# Nanobody edits at a helix and strand surface of ribosomal RNA large subunit methyltransferase H

A binder to this site must cover a modest nonpolar patch while accommodating charges of both signs around it. The target, ribosomal RNA large subunit methyltransferase H from Eubacteriales, presents a helix that mixes aliphatic, basic and acidic side chains, next to a strand bearing several carboxylates. All structures described here are computed, and the effects on binding are predictions that have not been measured.

Target sequence: MVKIKIVCVGKLKEDFYLKAQAEYVKMLGRFCDITVEELPDEPLSNVRGEKAELAVKEAEGKRILSKCEGFVIACDVAAKQLSSEEFAQKTDALMTDGNSTLCFVIGGSLGLSQEVLSRADMRLSVSKMTLPHRLFRIVLLEQVFRAFKIINHETYHK

Starting nanobody sequence: EVQLVESGGGLVQAGESLRLSCAASGSISEILVMGWYRQPPGKQREGVAAITSDGDTDYAESVKGRFAISKANAKNTVYLQMNSLRPEDTAVYYCKVNDLRRGYWGQGTQVTVSS

Predicted structure:
């Protein structure tokens, strides 16, 4: 059974997001060993200027790196986008190639550090449109679930 | 540190019932999902049943109608009632708990169903 690990910065605060995450984690349990690991974000209230923002990204990045394992997929707006079918095909190929862990990483509000991007084995863009990182986590879970439904030839994707 | 303790496994005859339990203790945050997995002899681990904190359930097709997952929130405990057991249900059964931070696994309990 493949392990799917979501390493993400920041906590879900709203009950709606918590319930949505729980639903996807429940549904994914048939297909994989799913784990969501939340990491602390850096406070932004005292962050001013480009240098200070880079320091926040680097601090969050070190926490992300400490939790990375297996094949690391960085979620990055600037990366290549895949259709749902292409993402399913890629996910299946990675598992068939012997990757026992697929580790998706989601940055905080300021995005991913260069160190995290350099560690990643692959980069993925879900959308050119900017999403709040908490909403993005839910969107990513939906896409992973959809990929497993496609891989297993179950009716869901149309 | 989080500890998961499974109990209730054993040897039974086909058609009989067993009830598994799994208690979570230690430094655990808000539990989001609890579930049961199994590993049959010579096969990969597979998902059996899962329950959310709100009580929503999901089951593998092979156990629907025979197995029931439930929980006791106050005790951070999940149960698996296994009815109408078949020899193909023979496996090591594992508890898994997902809280707000990560997932935790139990050590496993053996269930053997003889004909």
């Amino acid at each position: 059974m493949v392990k799917i690990k979501i390493v993400c910065v920041g906590k879900l605060k709203e009950d709606f997001y918590l319930k949505a995450q729980a639903e996807y984690v429940k549904m994914l349990g048939r297909f994989c060993d799913i784990t969501v690991e939340e990491l602390p974000d850096e406070p932004l209230s005292n962050v001013r200027g480009e240098k200070a923002e880079l320091a926040v990204k680097e601090a969050e990045g070190k926490r992300i790196l400490s939790k990375c394992e297996g094949f690391v997929i960085a979620c990055d707006v600037a990366a290549k986008q895949l259709s749902s079918e292409e993402f399913a095909q890629k996910t299946d190929a990675l598992m068939t190639d012997g990757n026992s862990t697929l580790c998706f990483v989601i940055g905080g509000s300021l995005g991913l550090s260069q160190e995290v991007l350099s560690r990643a084995d692959m980069r993925l863009s879900v959308s050119k449109m900017t999403l709040p990182h908490r909403l993005f986590r839910i969107v990513l879970l939906e896409q992973v679930f959809r990929a497993f439904k496609i891989i297993n030839h179950e009716t869901y994707h149309k | 540190e989080v500890q998961l303790v499974e109990s209730g496994g054993g040897l039974v005859q086909a058609g009989e019932s067993l009830r598994l339990s799994c208690a979570a203790s230690g430094s655990i945050s808000e539990i989001l999902v609890m579930g049961w997995y199994r590993q049959p002899p010579g096969k990969q681990r597979e998902g059996v049943a899962a329950i959310t904190s709100d009580g929503d359930t999901d089951y593998a097709e092979s156990v629907k109608g025979r197995f029931a997952i439930s929980k006791a929130n106050a005790k951070n405990t999940v149960y698996l009632q296994m009815n109408s057991l078949r020899p193909e249900d023979t496996a090591v059964y594992y508890c898994k708990v997902n809280d707000l931070r990560r997932g935790y696994w139990g050590q496993g309990t053996q269930v053997t169903v003889s004909s």

Residues are numbered sequentially along each chain, without an antibody numbering scheme. In the starting model, V33 of the binder's CDR1 lies against target A22, V25 and K26, while A50, T52 and D58 of CDR2 gather around that same lysine. CDR3 follows the target strand, making backbone hydrogen bonds with V36 and E38. Each mutant is made from and compared with the reference, meaning the best design so far, initially the starting nanobody.

## T52L

The CDR2 edit T52L gives a large predicted loss of binding. Threonine rests against target A22 and K26, whereas the leucine mutant cannot be placed reliably on the target. The larger side chain may not fit so close to the helix.

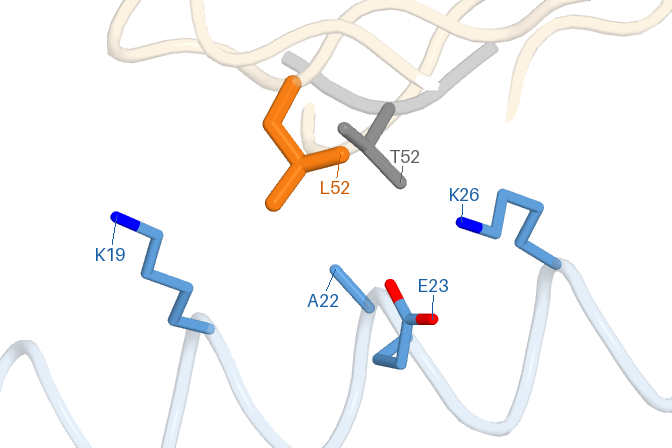
T52L beside target K19, A22, E23 and K26, with the old side chain in gray, the new one in orange and target residues in blue. Only one of the repeated predictions is pictured each time, with dashes for its possible hydrogen bonds; the text goes by what most predictions agree on, which may be fewer bonds.

## T52R

With T52R, the nanobody is predicted to bind far worse. No dependable binding geometry emerges to show what replaces the threonine contacts. Arginine plausibly crowds target A22 and brings a positive charge near target K26.

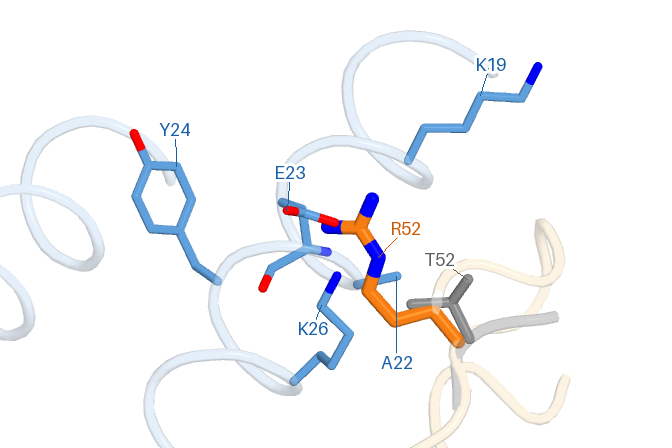
T52R, laid onto the reference pose, with target K19, A22, E23, Y24 and K26.

## D56S and N98L

Combining D56S and N98L yields a much poorer predicted binder. In the reference, D56 of CDR2 sits near the like-charged target E23, and N98 of CDR3 lies against target V25. Removing repulsion and adding nonpolar surface both look reasonable chemically, but the mutant's placement is too uncertain to explain the loss or assign it to either edit.

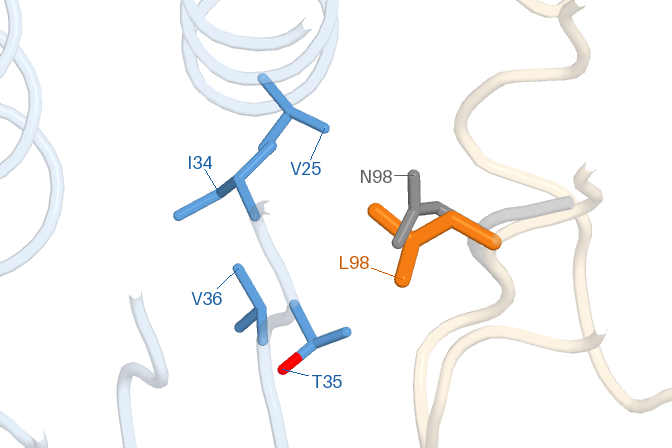
N98L with target V25, I34, T35 and V36.

## D58Y

D58Y, in CDR2, is predicted to diminish binding sharply. The aspartate contacts target K26, and the tyrosine mutant has no well-defined pose. A bulky, neutral ring may be a poor substitute for a carboxylate on this basic stretch of helix.

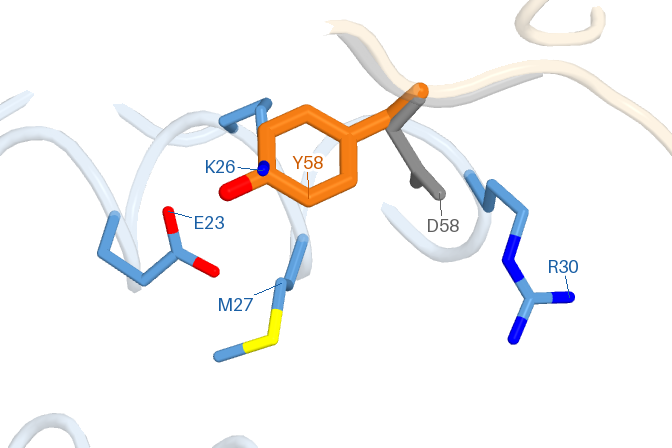
D58Y, superimposed on the reference pose, with target E23, K26, M27 and R30.

## G103S

G103S brings a predicted gain, and this mutant becomes the reference. The CDR3 glycine only grazes target T35, while serine rests against it and forms a hydrogen bond. A small hydroxyl side chain appears well matched to this polar position on the strand.

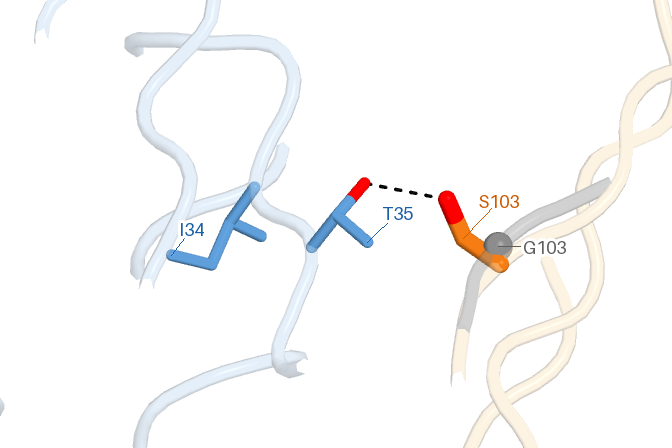
G103S with target I34 and T35.

## V33L

The V33L mutant is predicted to bind far worse. The CDR1 valine nestles among target A22, V25 and K26, and with leucine the complex is no longer modeled reliably. Since both residues are hydrophobic, size or branching is the likely constraint.

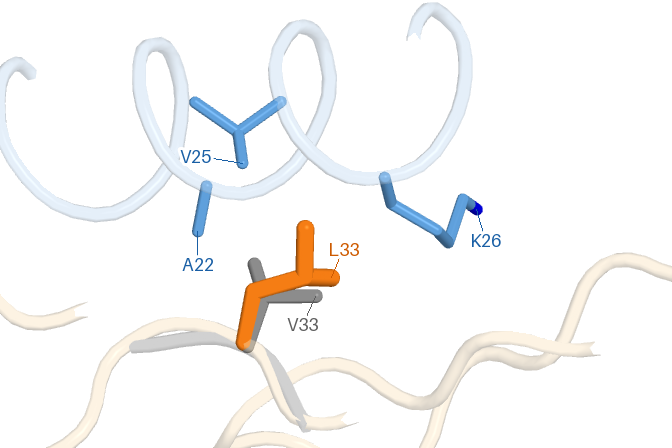
V33L, laid onto the reference pose, with target A22, V25 and K26.

## D56S and L100Q

Together, D56S and L100Q are predicted to boost binding, and both are carried forward. Binder S56 replaces a carboxylate near target E23 with a hydroxyl, and hydrogen bonds to E23 and K26. In CDR3, Q100 keeps the leucine's contact with target L18, reaches K11, and hydrogen bonds to E38 and the L12 backbone.

Binder L32 and T52 also gain contact with target L18 and E23, respectively, although binder D54 now lies near the like-charged E23. Both edits supply plausible polar partners, and their contributions cannot be separated.

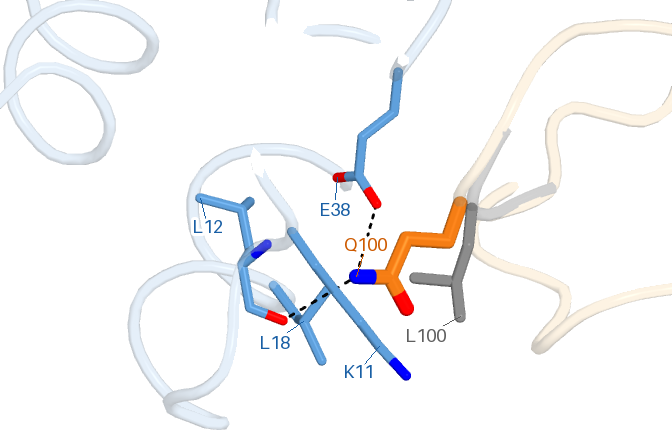
L100Q with target K11, L12, L18 and E38.

## I28L

I28L makes a better predicted binder and joins the reference. Neither isoleucine nor leucine at this CDR1 position touches the target consistently. The proximity of binder R102 to the like-charged target K67 disappears, but no direct contact explains the gain.

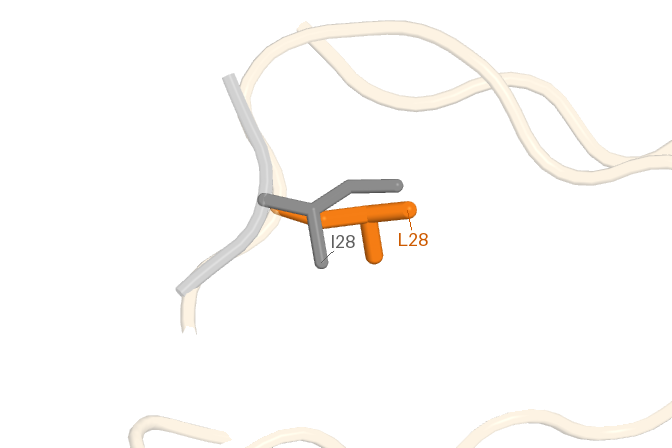
I28L, with no target residue near enough to be drawn.

## L32G

A large predicted loss follows L32G. The CDR1 leucine brushes target L18, Q21 and A22, and glycine keeps only a faint contact with A22. Binder Q100 also loses its contact with target K11 and its hydrogen bonds to L12 and E38, while binder R101 approaches the positive K11. The leucine may support the neighboring CDR3, or glycine may loosen CDR1.

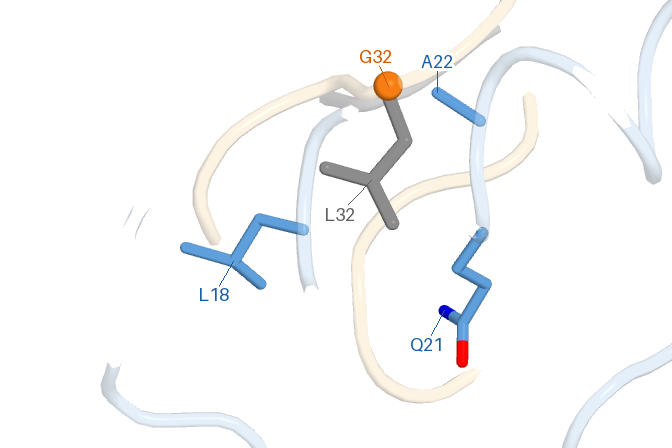
L32G with target L18, Q21 and A22.

## T52G

T52G leaves predicted binding essentially unchanged, so the reference keeps threonine. Contact with target A22 and K26 shrinks to a light touch on K26. Binder A50 loses target K26 and binder S56 loses its bond to E23, while binder L32 settles against target A22. The threonine side chain seems dispensable, which suggests that leucine and arginine suffer from what they add.

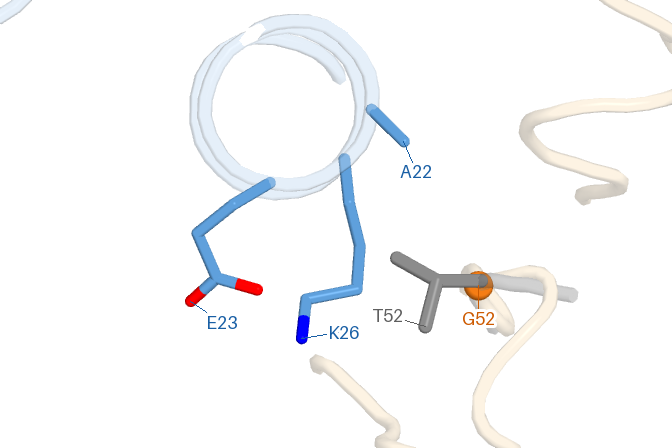
T52G with target A22, E23 and K26.

## K96H

The CDR3 mutant K96H is predicted to bind worse. Lysine forms a salt bridge with target D33 and a hydrogen bond to the I34 backbone, whereas histidine only hydrogen bonds to D33. The pose shifts, with binder L32 taking over target A22 and V25 from binder V33. The lysine's reach and charge probably help hold the nanobody in register.

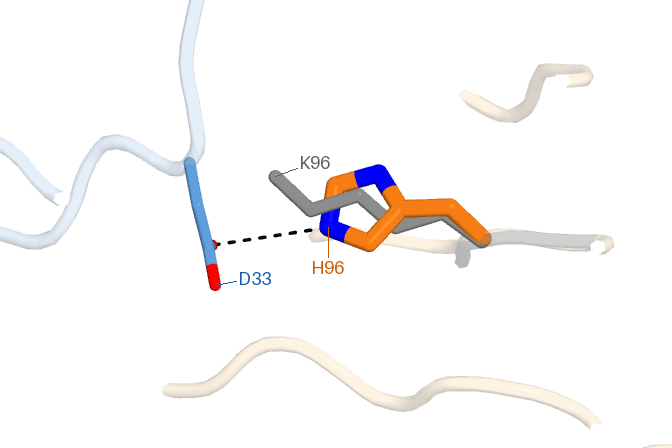
K96H with target D33, showing the old binder laid onto the new pose.

## T52D

T52D is predicted to diminish binding greatly. Aspartate gains a salt bridge with target K26, but gives up the threonine's contact with A22 and sits near the negative E23. Binder A50, S56 and Q100 also lose interactions. Repulsion and the cost of partly burying a carboxylate may outweigh the new ion pair.

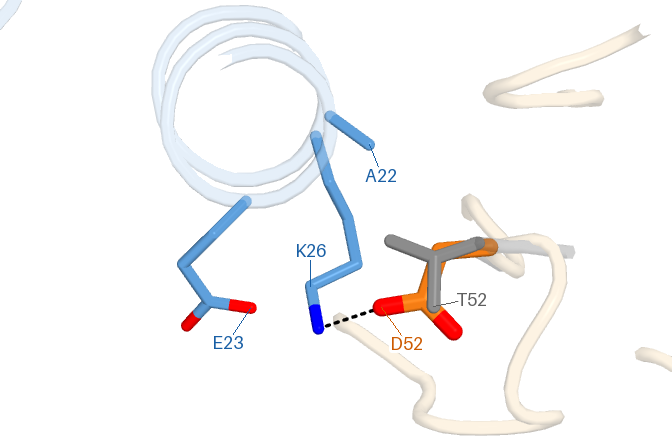
T52D with target A22, E23 and K26.

## E30D and D58S

The mutant carrying E30D and D58S is a much poorer predicted binder. Shortening binder E30 removes a marginal contact with target L18. Binder S58 still touches target K26, but lacks the contact and salt bridge that D58 makes with target R30 in the reference. The missing ion pair is a plausible cause, though neither edit is tested alone.

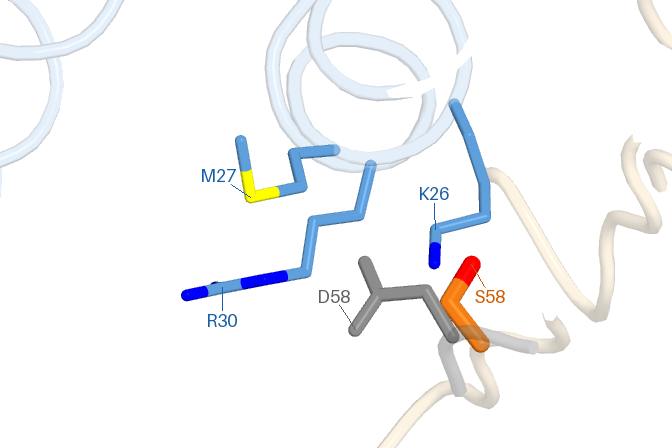
D58S with target K26, M27 and R30.

## T52L and Y59F

Pairing T52L with Y59F produces a large predicted loss. In the reference, binder T52 meets target A22 and K26, and binder Y59 skims target R30. The mutant has no trustworthy pose. This echoes T52L alone and reveals little about Y59F.

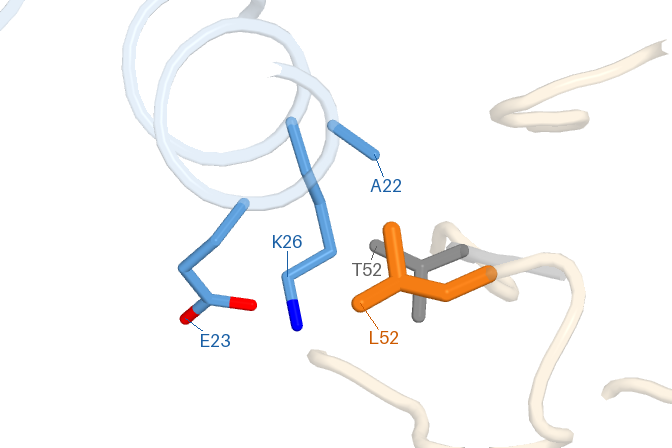
T52L with target A22, E23 and K26.

## E30R and R101I

With E30R and R101I, the nanobody is predicted to bind better, and both edits enter the reference. Where glutamate only brushes target L18, binder R30 lies against it and forms a salt bridge with target D15. Binder I101 preserves the arginine's backbone hydrogen bond to target E38, and binder R102 is again near target K67. A long, basic side chain seems suited to adjacent nonpolar and acidic residues, but R101I may also contribute.

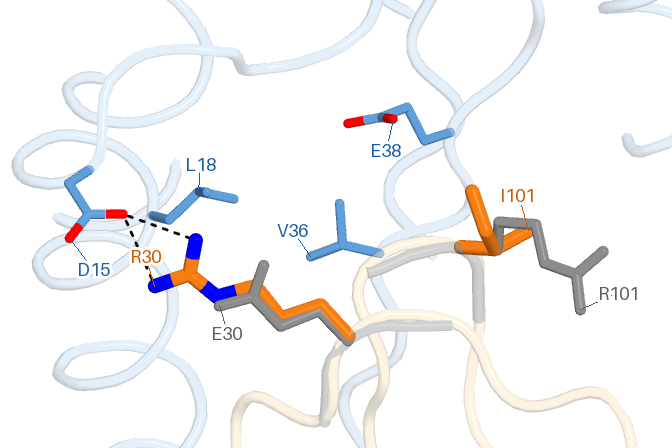
R101I and E30R with target D15, L18, V36 and E38.

## L32R and R102K

L32R and R102K together are predicted to diminish binding severely. Binder R32 fails to keep the leucine's contacts with target L18 and A22, and binder R30 also loses L18. Binder K102 escapes the like charge of target K67, but forfeits the arginine's salt bridge with E37 and merely grazes V36. Either set of lost contacts could be responsible.

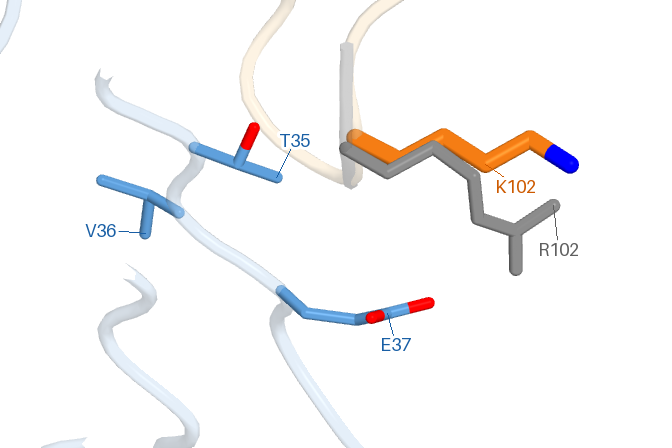
R102K with target T35, V36 and E37.

## D58E and N98G

D58E with N98G gives a predicted loss. Binder E58 retains the contact with target K26 and the salt bridge with target R30, and additionally reaches M27. Binder G98 gives up the asparagine's contact with target V25, and binder S103 loses a hydrogen bond to T35. The contacts suggest a less well supported CDR3, although a cost from the longer acid is not excluded.

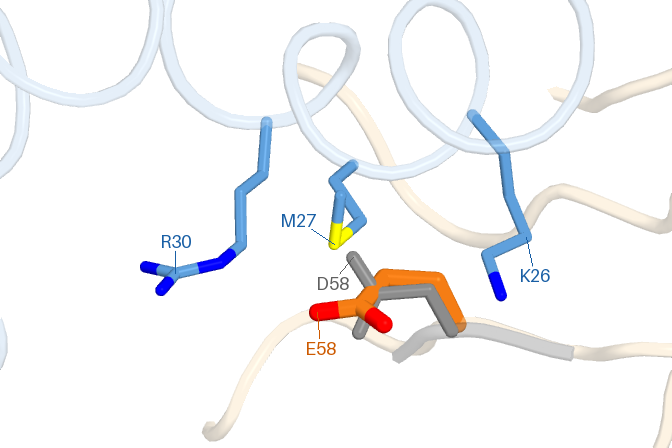
D58E with target K26, M27 and R30.

## R30F and I101L

The binder edits R30F and I101L make a far poorer predicted binder. Phenylalanine keeps neither the salt bridge with target D15 nor the contact with L18, which binder L32 also loses. Binder L101 only skims target V36, E37 and E38, without the backbone hydrogen bond to E38. Because both helix and strand interactions suffer, neither edit can be singled out.

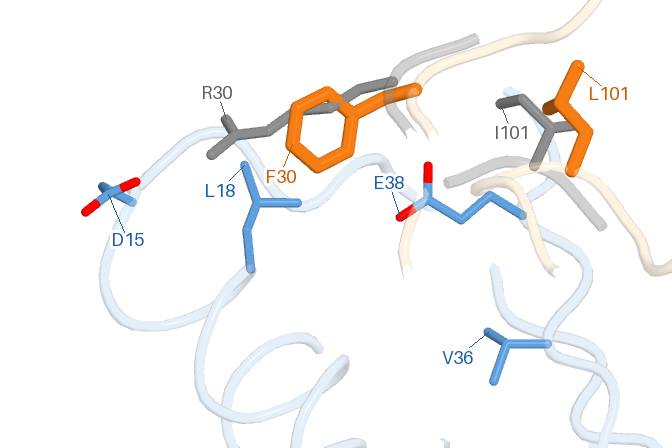
I101L and R30F with target D15, L18, V36 and E38.

## The final design and what the target favors

The best design overall carries I28L, E30R, D56S, L100Q, R101I and G103S. It is predicted to bind far better than the starting nanobody, and its interface is modeled with confidence.

Final nanobody sequence: EVQLVESGGGLVQAGESLRLSCAASGSLSRILVMGWYRQPPGKQREGVAAITSDGSTDYAESVKGRFAISKANAKNTVYLQMNSLRPEDTAVYYCKVNDQIRSYWGQGTQVTVSS

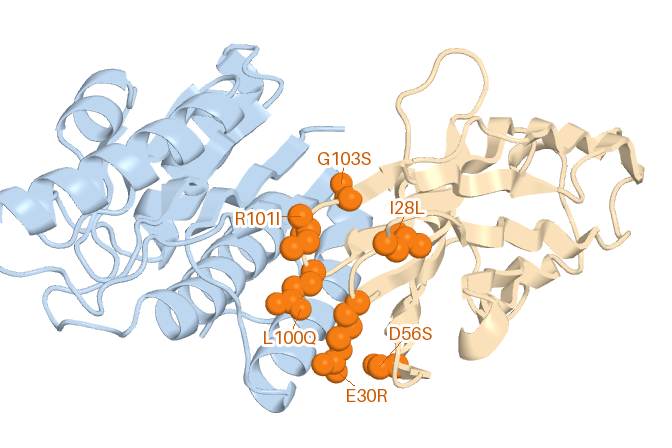
The final complex, with the target in pale blue, the binder in pale orange and side chains that differ from the start as orange spheres.

Along the helix, the predictions favor aliphatic binder residues of closely matched size: L32 against target L18 and A22, and V33 against target A22, V25 and K26. Complementary charges surround this center, pairing binder R30 with target D15, binder D58 with target R30, binder K96 with target D33, and binder R102 with target E37. Neutral polar side chains appear to suit places where opposite target charges meet, as with binder S56 and Q100. On the strand, the favored design keeps the backbone bond from binder I101 to target E38 and a small hydroxyl, binder S103, at target T35. Several of these preferences rest on paired edits and remain tentative.

The predictions disfavor bulk or charge at binder position 52, leucine at 33, glycine at 32, tyrosine at 58 and histidine at 96. More generally, they favor adding polar contacts at the rim while leaving the center uncrowded and the existing salt bridges intact.